User: The target is a bacterial PIN domain-containing protein: MIVAFDTNILVYFFDEQAKAPIDSTTGAPVSNCKDRLDFLIATLQRDKAKIVIPTPALGELLVKGREAAPEWLTILHKSRYFRIAGFDERAAIEFAATQAQRVASGQKNEGATRAKAKFDDQIVAIAAVAGATVIYSDDPHIKKMAGGRFEVIGIADLPLPPSEAQSRFEFDRQDEPTTPNDDTSDS
The starting minibinder is: QNIFELFLANSGNPEKFKKLFKKFKKEAKKSGKKNSKKAKKLFRKMEDAFADGDVLFFIIFLRIFFRRQ

This is the structural model for those sequences.
Amino acid sequence: MIVAFDTNILVYFFDEQAKAPIDSTTGAPVSNCKDRLDFLIATLQRDKAKIVIPTPALGELLVKGREAAPEWLTILHKSRYFRIAGFDERAAIEFAATQAQRVASGQKNEGATRAKAKFDDQIVAIAAVAGATVIYSDDPHIKKMAGGRFEVIGIADLPLPPSEAQSRFEFDRQDEPTTPNDDTSDS
Amino acid sequence: QNIFELFLANSGNPEKFKKLFKKFKKEAKKSGKKNSKKAKKLFRKMEDAFADGDVLFFIIFLRIFFRRQ
Repeated sequence: MIVAFDTNILVYFFDEQAKAPIDSTTGAPVSNCKDRLDFLIATLQRDKAKIVIPTPALGELLVKGREAAPEWLTILHKSRYFRIAGFDERAAIEFAATQAQRVASGQKNEGATRAKAKFDDQIVAIAAVAGATVIYSDDPHIKKMAGGRFEVIGIADLPLPPSEAQSRFEFDRQDEPTTPNDDTSDS
Repeated sequence: QNIFELFLANSGNPEKFKKLFKKFKKEAKKSGKKNSKKAKKLFRKMEDAFADGDVLFFIIFLRIFFRRQ
């Protein structure tokens, strides 16, 4: 399985100070964003999924990283479950098709909104060419634009742990057999 | 000081990262925080990620470990 990550999902791993987005349905901050992402990535790793990071999303992440950006990039490169994917000729063809559909549908965006739309279309084009079936993003524009072609999942859409799944023991059960030894004393 | 920031800040220095992990394992053993079967499993996952040089997954399993606290 191949999935794609947007910047606004990735920041929860790297930025300890990242604020929760506001859930548009409830008006309150989304709970447990870092926990939801950690369990998602651990699940994807267990299921041997490939996680694609489109270069426009990577660029935005590295801007946020400032002096830490080289370390963040190294961390991503050293994980065999992550793949950085560039905007190549196949992605450019896909992007052009998406732009043509926008013109045909009569979509009219101004200034920064048009630039944002083109930026997001590059992310979606790279994800499509990479063979991703899911895009993880909190961007409502990506959700609208790609939702007919992809499953688009935001941080609020990730499963809230049931009370059992808030425990690390819940996570370990899904990961199948360990040597079962519940020992509270020092060996 | 945040332990996750400490590991991240040293992600480009394998020798310092290794010393930090060795110190962390020693402190966890001393305090009894390694003793449950779930904690032992998480430590094995952290060791596997460390051996692979996979700092991203090391940090994820470290955070899962601390959520138990």
How does it sit?

Expert: All structures and outcomes here are computed, and none has been checked by experiment. The binder leans mainly on its fourth helix. Its V55, L56, F57, I59 and I60 cover a largely hydrophobic target surface that includes F13, I41, I75, Y81 and F82. At one end, binder D54 hydrogen-bonds to target S79. At the other, binder R63 forms salt bridges with target E16 and D38, and binder R67 with target D35 and D38.

User: The first round makes N35Q and F61Y in the binder. Does predicted binding survive intact?

Expert: Yes, and it is predicted to improve greatly. Loop position 35 has no lasting contact before or after. On the fourth helix, F61 grazes target A42 and Q45, while Y61 finds no consistent partner. The binder repositions, bringing its E5 against target E16 and moving D54's hydrogen bond from target S79 to Y81. The substituted residues' own contacts don't explain the gain, and neither can be credited alone. This becomes the current lead.

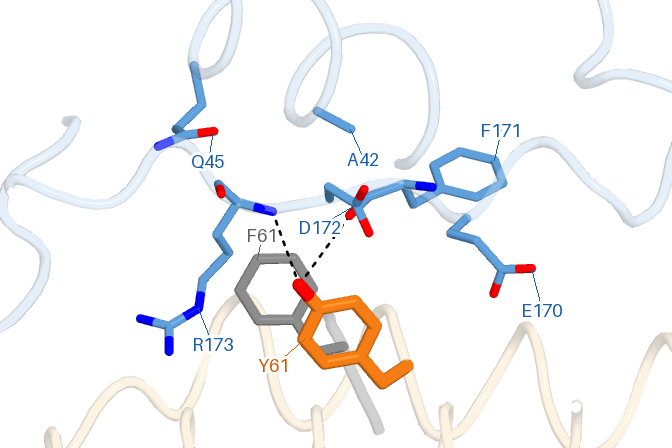
F61Y near target A42, Q45 and F171, with the old side chain gray, the new one orange and target residues blue. Only one of the repeated predictions is pictured each time, with dashes for its possible hydrogen bonds; the text goes by what most predictions agree on, which may be fewer bonds.

User: Would L8Q with K38L be expected to mature affinity?

Expert: No, predicted affinity erodes sharply. L8, on the first helix, brushes target F13, F14 and I75, among others, and Q8 settles against I75. On the third helix, L38 loses the lysine's hydrogen bond to target S167. A polar amide beside greasy residues may be costly, as may the lost bond, but the pair can't be separated. Both are dropped.

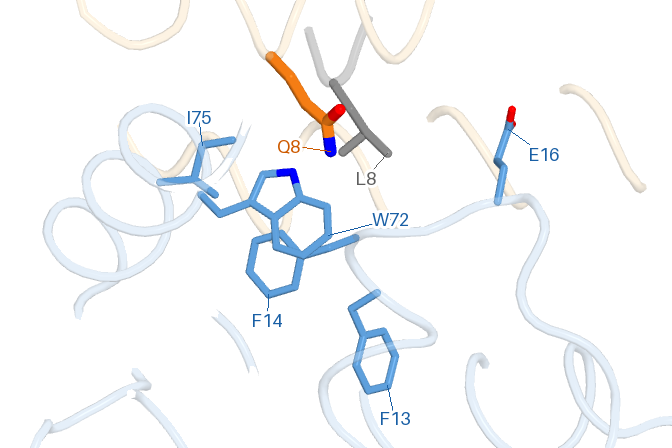
L8Q beside target F13, F14 and I75.

User: Is the V55Y variant predicted to be the better binder?

Expert: Yes, predicted better. At the start of the fourth helix, valine rests on target I75, whereas tyrosine only skims I75 and K78. Elsewhere, binder D52 gains contact with target R173, and binder F57 leaves target I41. The benefit may be indirect, since the ring itself touches so little. Y55 joins the current lead.

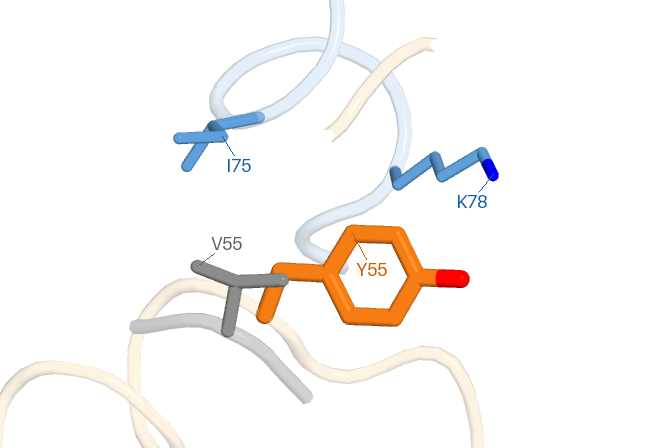
V55Y beside target I75 and K78.

User: How would you characterise the impact of K38L alone on the modelled bound state?

Expert: The modelled bound state is destabilised. The lysine lightly touches target E164 and S167, while leucine lies against target R168. Binder K45 loses its hydrogen bond to the backbone of target E170, and binder D52 its packing with target R173. The cost may come from disturbing these neighbouring contacts with the target's C-terminal stretch. K38 stays.

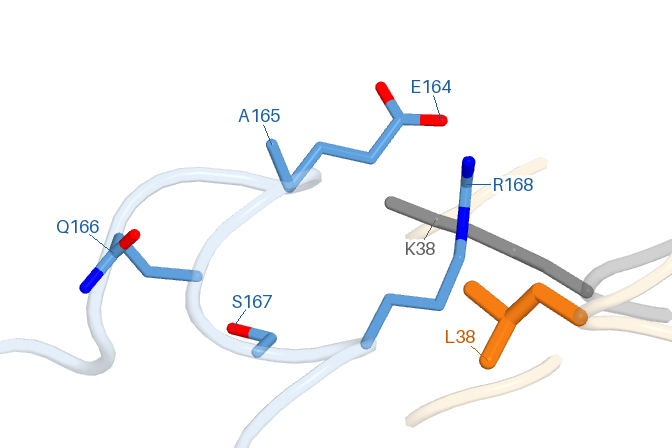
K38L near target E164, S167 and R168.

User: Does binding survive N2R and K45L intact in the model?

Expert: No, it is predicted to weaken. N2, near the binder's N-terminus, grazes target E16, and arginine holds on to nothing. On the third helix, L45 touches target E170 and R173 but cannot reproduce the lysine's backbone hydrogen bond to E170 or its salt bridge with target D172. Binder D52 also loses its salt bridge to R173. Those polar losses are a plausible cause, though N2R may contribute. Neither is kept.

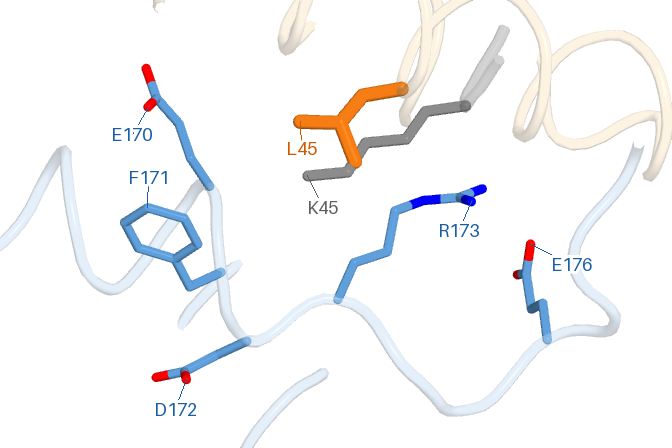
K45L near target E170, D172 and R173.

User: Would L8Y with D52T count as affinity-maturing in the predictions?

Expert: No, computed affinity falls. Binder Y8 keeps leucine's contact with target F14, reaches I75, and hydrogen-bonds to target E16 and the F13 backbone. At the end of the third helix, T52 trades a salt bridge with target R173 for a hydrogen bond, and binder K45 again loses its bond to target E170. The added contacts may not repay these losses, or the ring may fit poorly. The current lead stands.

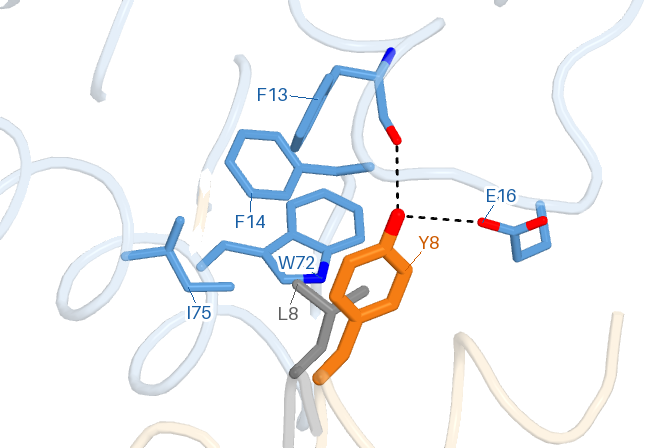
L8Y among target F13, F14, E16 and I75.

User: Is the variant with D54N and Y55W predicted to bind better?

Expert: No, predicted worse, and it docks differently. D54, in the loop before the fourth helix, hydrogen-bonds to target Y81 and pairs with target R173. Neutral asparagine only skims the target loop around S79. Binder W55 leans on target K78 and bonds to S79 through its backbone. Either the missing charge or the bulkier ring could unseat this end of the helix. Both are discarded.

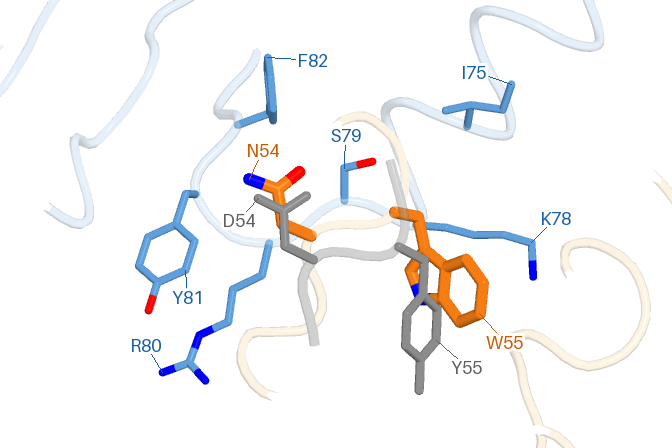
D54N and Y55W near target K78, S79 and Y81, with the old binder overlaid on the new pose.

User: What do D54M and Y61E do to the modelled bound state?

Expert: It is predicted to be severely destabilised. The variant can't be placed reliably, so its contacts are unknown. Methionine lacks the carboxylate that binder D54 offers target Y81 and R173. Glutamate removes the ring of binder Y61, which in the current lead lies against target F171 and hydrogen-bonds to its backbone. Either loss could matter, and neither substitution is kept.

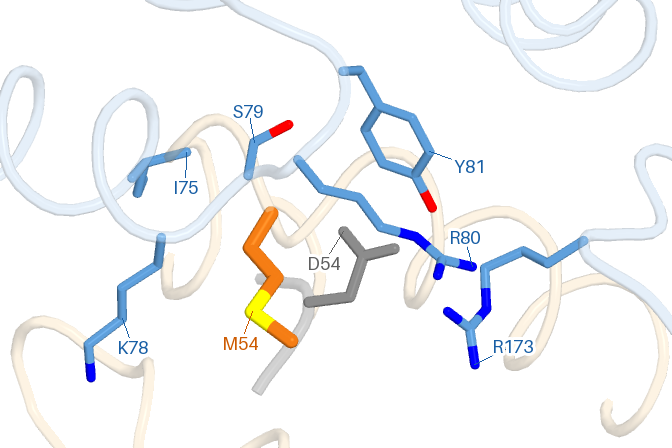
D54M near target S79, Y81 and R173, with the variant overlaid on the earlier design's pose.

User: Does predicted binding hold up under K41E and F57I?

Expert: Yes, and the prediction improves. On the third helix, K41 only brushes target E170, and glutamate has no regular partner. On the fourth, I57 keeps phenylalanine's contacts with target Q45 and Y81 but gives up A42 and R173. As the binder resettles, its F4 meets target F13, its L8 meets target W72, and its D54 bonds to target S79 again. Binder K45 and D52 lose their backbone bond to target E170 and packing with R173, respectively. A smaller residue at 57 may let the first helix close in, though the charge reversal could also help. Both enter the current lead.

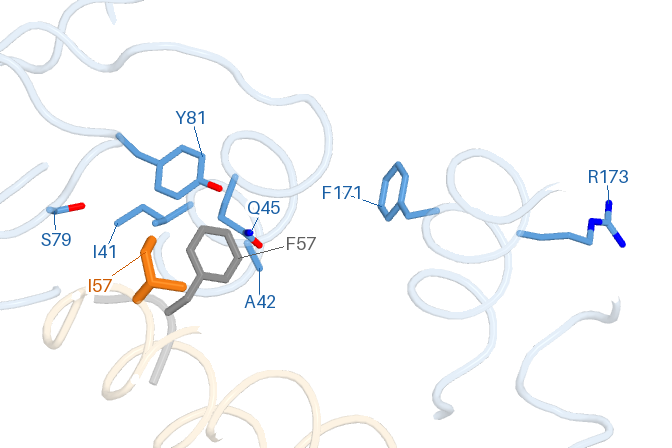
F57I near target A42, Q45 and Y81.

User: Would I60V with R67S be expected to mature affinity?

Expert: No, predicted affinity stays about flat. In the middle of the fourth helix, valine reaches the same target residues as isoleucine: F13, D38, I41 and A42. Further along, S67 loses arginine's salt bridges with target D35 and D38. These may add little because water competes for exposed charges, although the substitutions could offset each other. The current lead is unchanged.

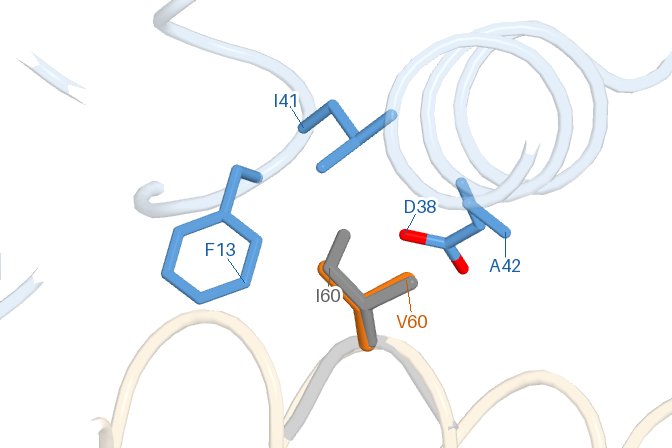
I60V among target F13, D38, I41 and A42, with the old binder overlaid on the new pose.

User: Is K38L predicted to give the better binder on this background?

Expert: No, predicted comparable. The lysine now has no lasting contact, while leucine touches target F171, as does binder E41. The neighbouring contacts that this substitution disrupted earlier are already gone, which may be why it now costs so little. It is not adopted.

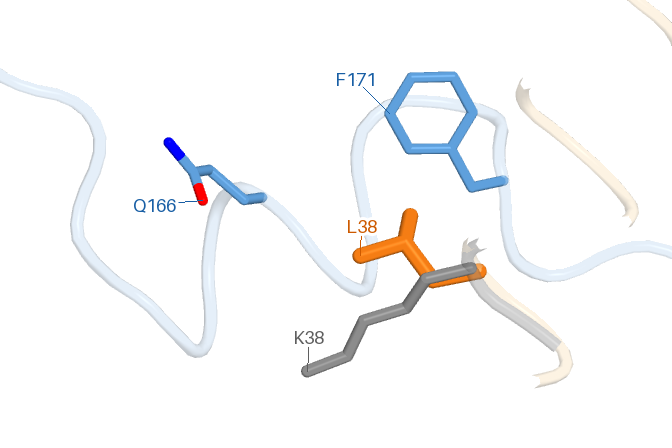
K38L near target Q166 and F171, with the old binder overlaid on the new pose.

User: How do Y55F and I64V affect the computed bound state?

Expert: The computed bound state is strongly destabilised. Without the hydroxyl, the binder's ring at 55 moves from target I75 to K78. Valine at 64, on the same helix, loses isoleucine's contact with target D38. Binder F4, L8 and D54 also lose their holds on target F13, W72 and S79, respectively. Small trims at both ends of the helix may upset its seating, but their shares are unknown. Both are rejected.

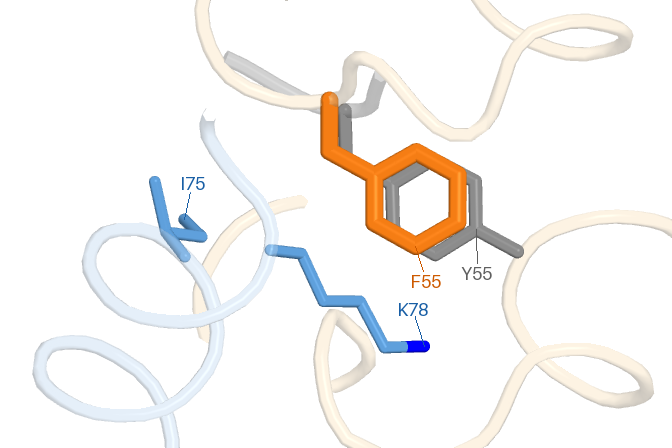
Y55F beside target I75 and K78, with the old binder overlaid on the new pose.

User: Does modelled binding survive D52E and I60V intact?

Expert: Yes, it is predicted to be about the same. Binder D52 only grazes target R80, and the longer glutamate forms a salt bridge with it. Binder V60 again keeps all of isoleucine's partners, while binder R63 loses a hydrogen bond to the backbone of target Y12. Gain and loss may cancel. The current lead stays.

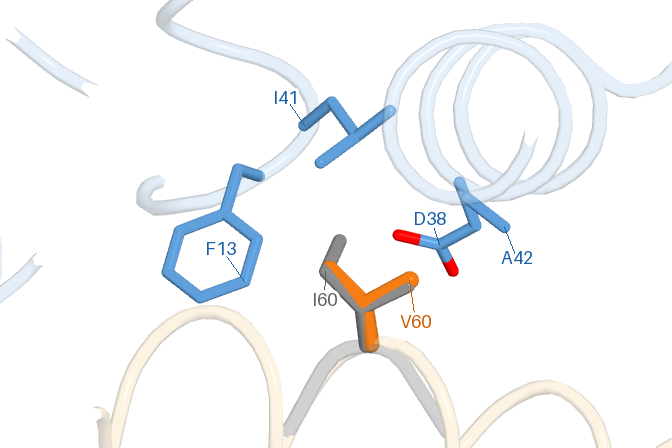
I60V against target F13, D38, I41 and A42.

User: Would L8M be considered affinity-maturing in the model?

Expert: No, predicted affinity drops steeply. Binder L8 sits against target W72 and I75. Methionine keeps I75 but leaves W72 for F13 and F14, and binder F4 comes away from target F13 and E16. Both side chains are hydrophobic, so leucine's branched shape is probably what seats the first helix. L8 stays.

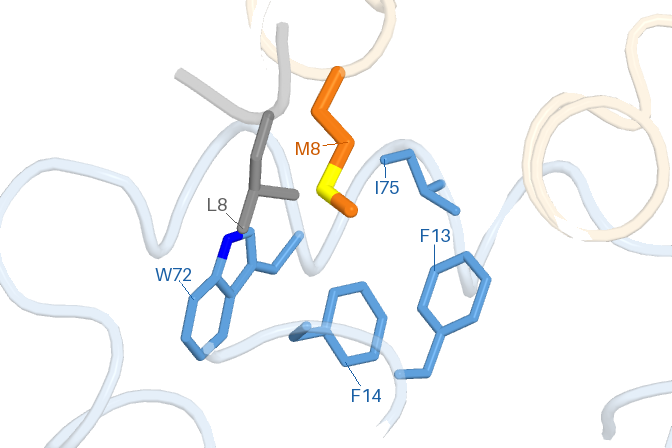
L8M among target F13, F14, W72 and I75.

User: Is the Y55V variant predicted to be the better binder here?

Expert: No, predicted worse. Binder Y55 now rests on target I75, which valine only skims. Binder F4 loses target F13 and E16, and binder L8 loses target W72. This agrees with the earlier gain from V55Y and suggests that tyrosine helps position the whole binder. Y55 stays.

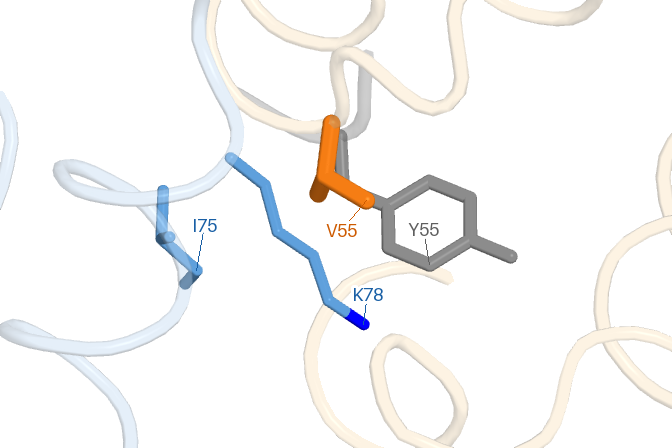
Y55V beside target I75 and K78.

User: Which design is best overall?

Expert: The one carrying N35Q, K41E, V55Y, F57I and F61Y. It is predicted to bind far better than the start, with a confidently modelled interface.
Its sequence is: QNIFELFLANSGNPEKFKKLFKKFKKEAKKSGKKQSKKAKELFRKMEDAFADGDYLIFIIYLRIFFRRQ

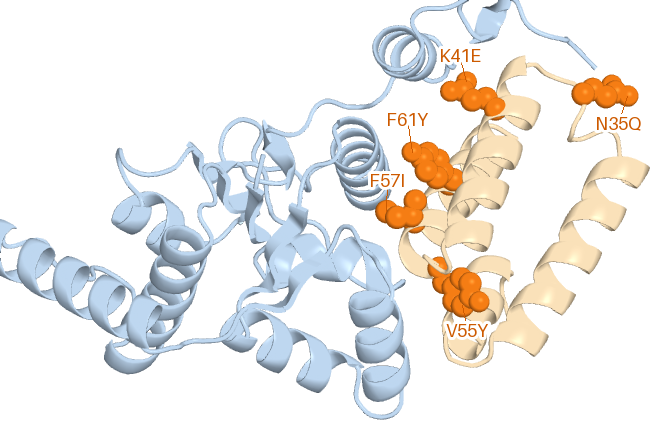
The final complex, with the target pale blue, the binder pale orange and side chains that differ from the start as orange spheres.

User: What does this target want from a binder?

Expert: The predictions favor a helix that covers target F13, I41, I75 and F82 with aliphatic residues at binder positions 56, 59 and 60, where 60 appears to tolerate valine. Beside it, they favor F4 against target F13, L8 against target W72 and I75, and Y55 against I75. Binder I57 and Y61 meet target Q45, though each arrives with a second substitution.

At the edges, the best design has aspartate at 54 bonding to target S79, and arginine at 63 engaging target D38 and the Y12 and F13 backbone. Binder R67's salt bridges look less important.

The predictions disfavor methionine at 8 and valine at 55. Other replacements at 8 and 55, and those of D54, also fare badly, though only tested in pairs. Extra contacts alone are a poor guide, and substitutions that pull the binder's first helix off target F13 and W72 are best avoided.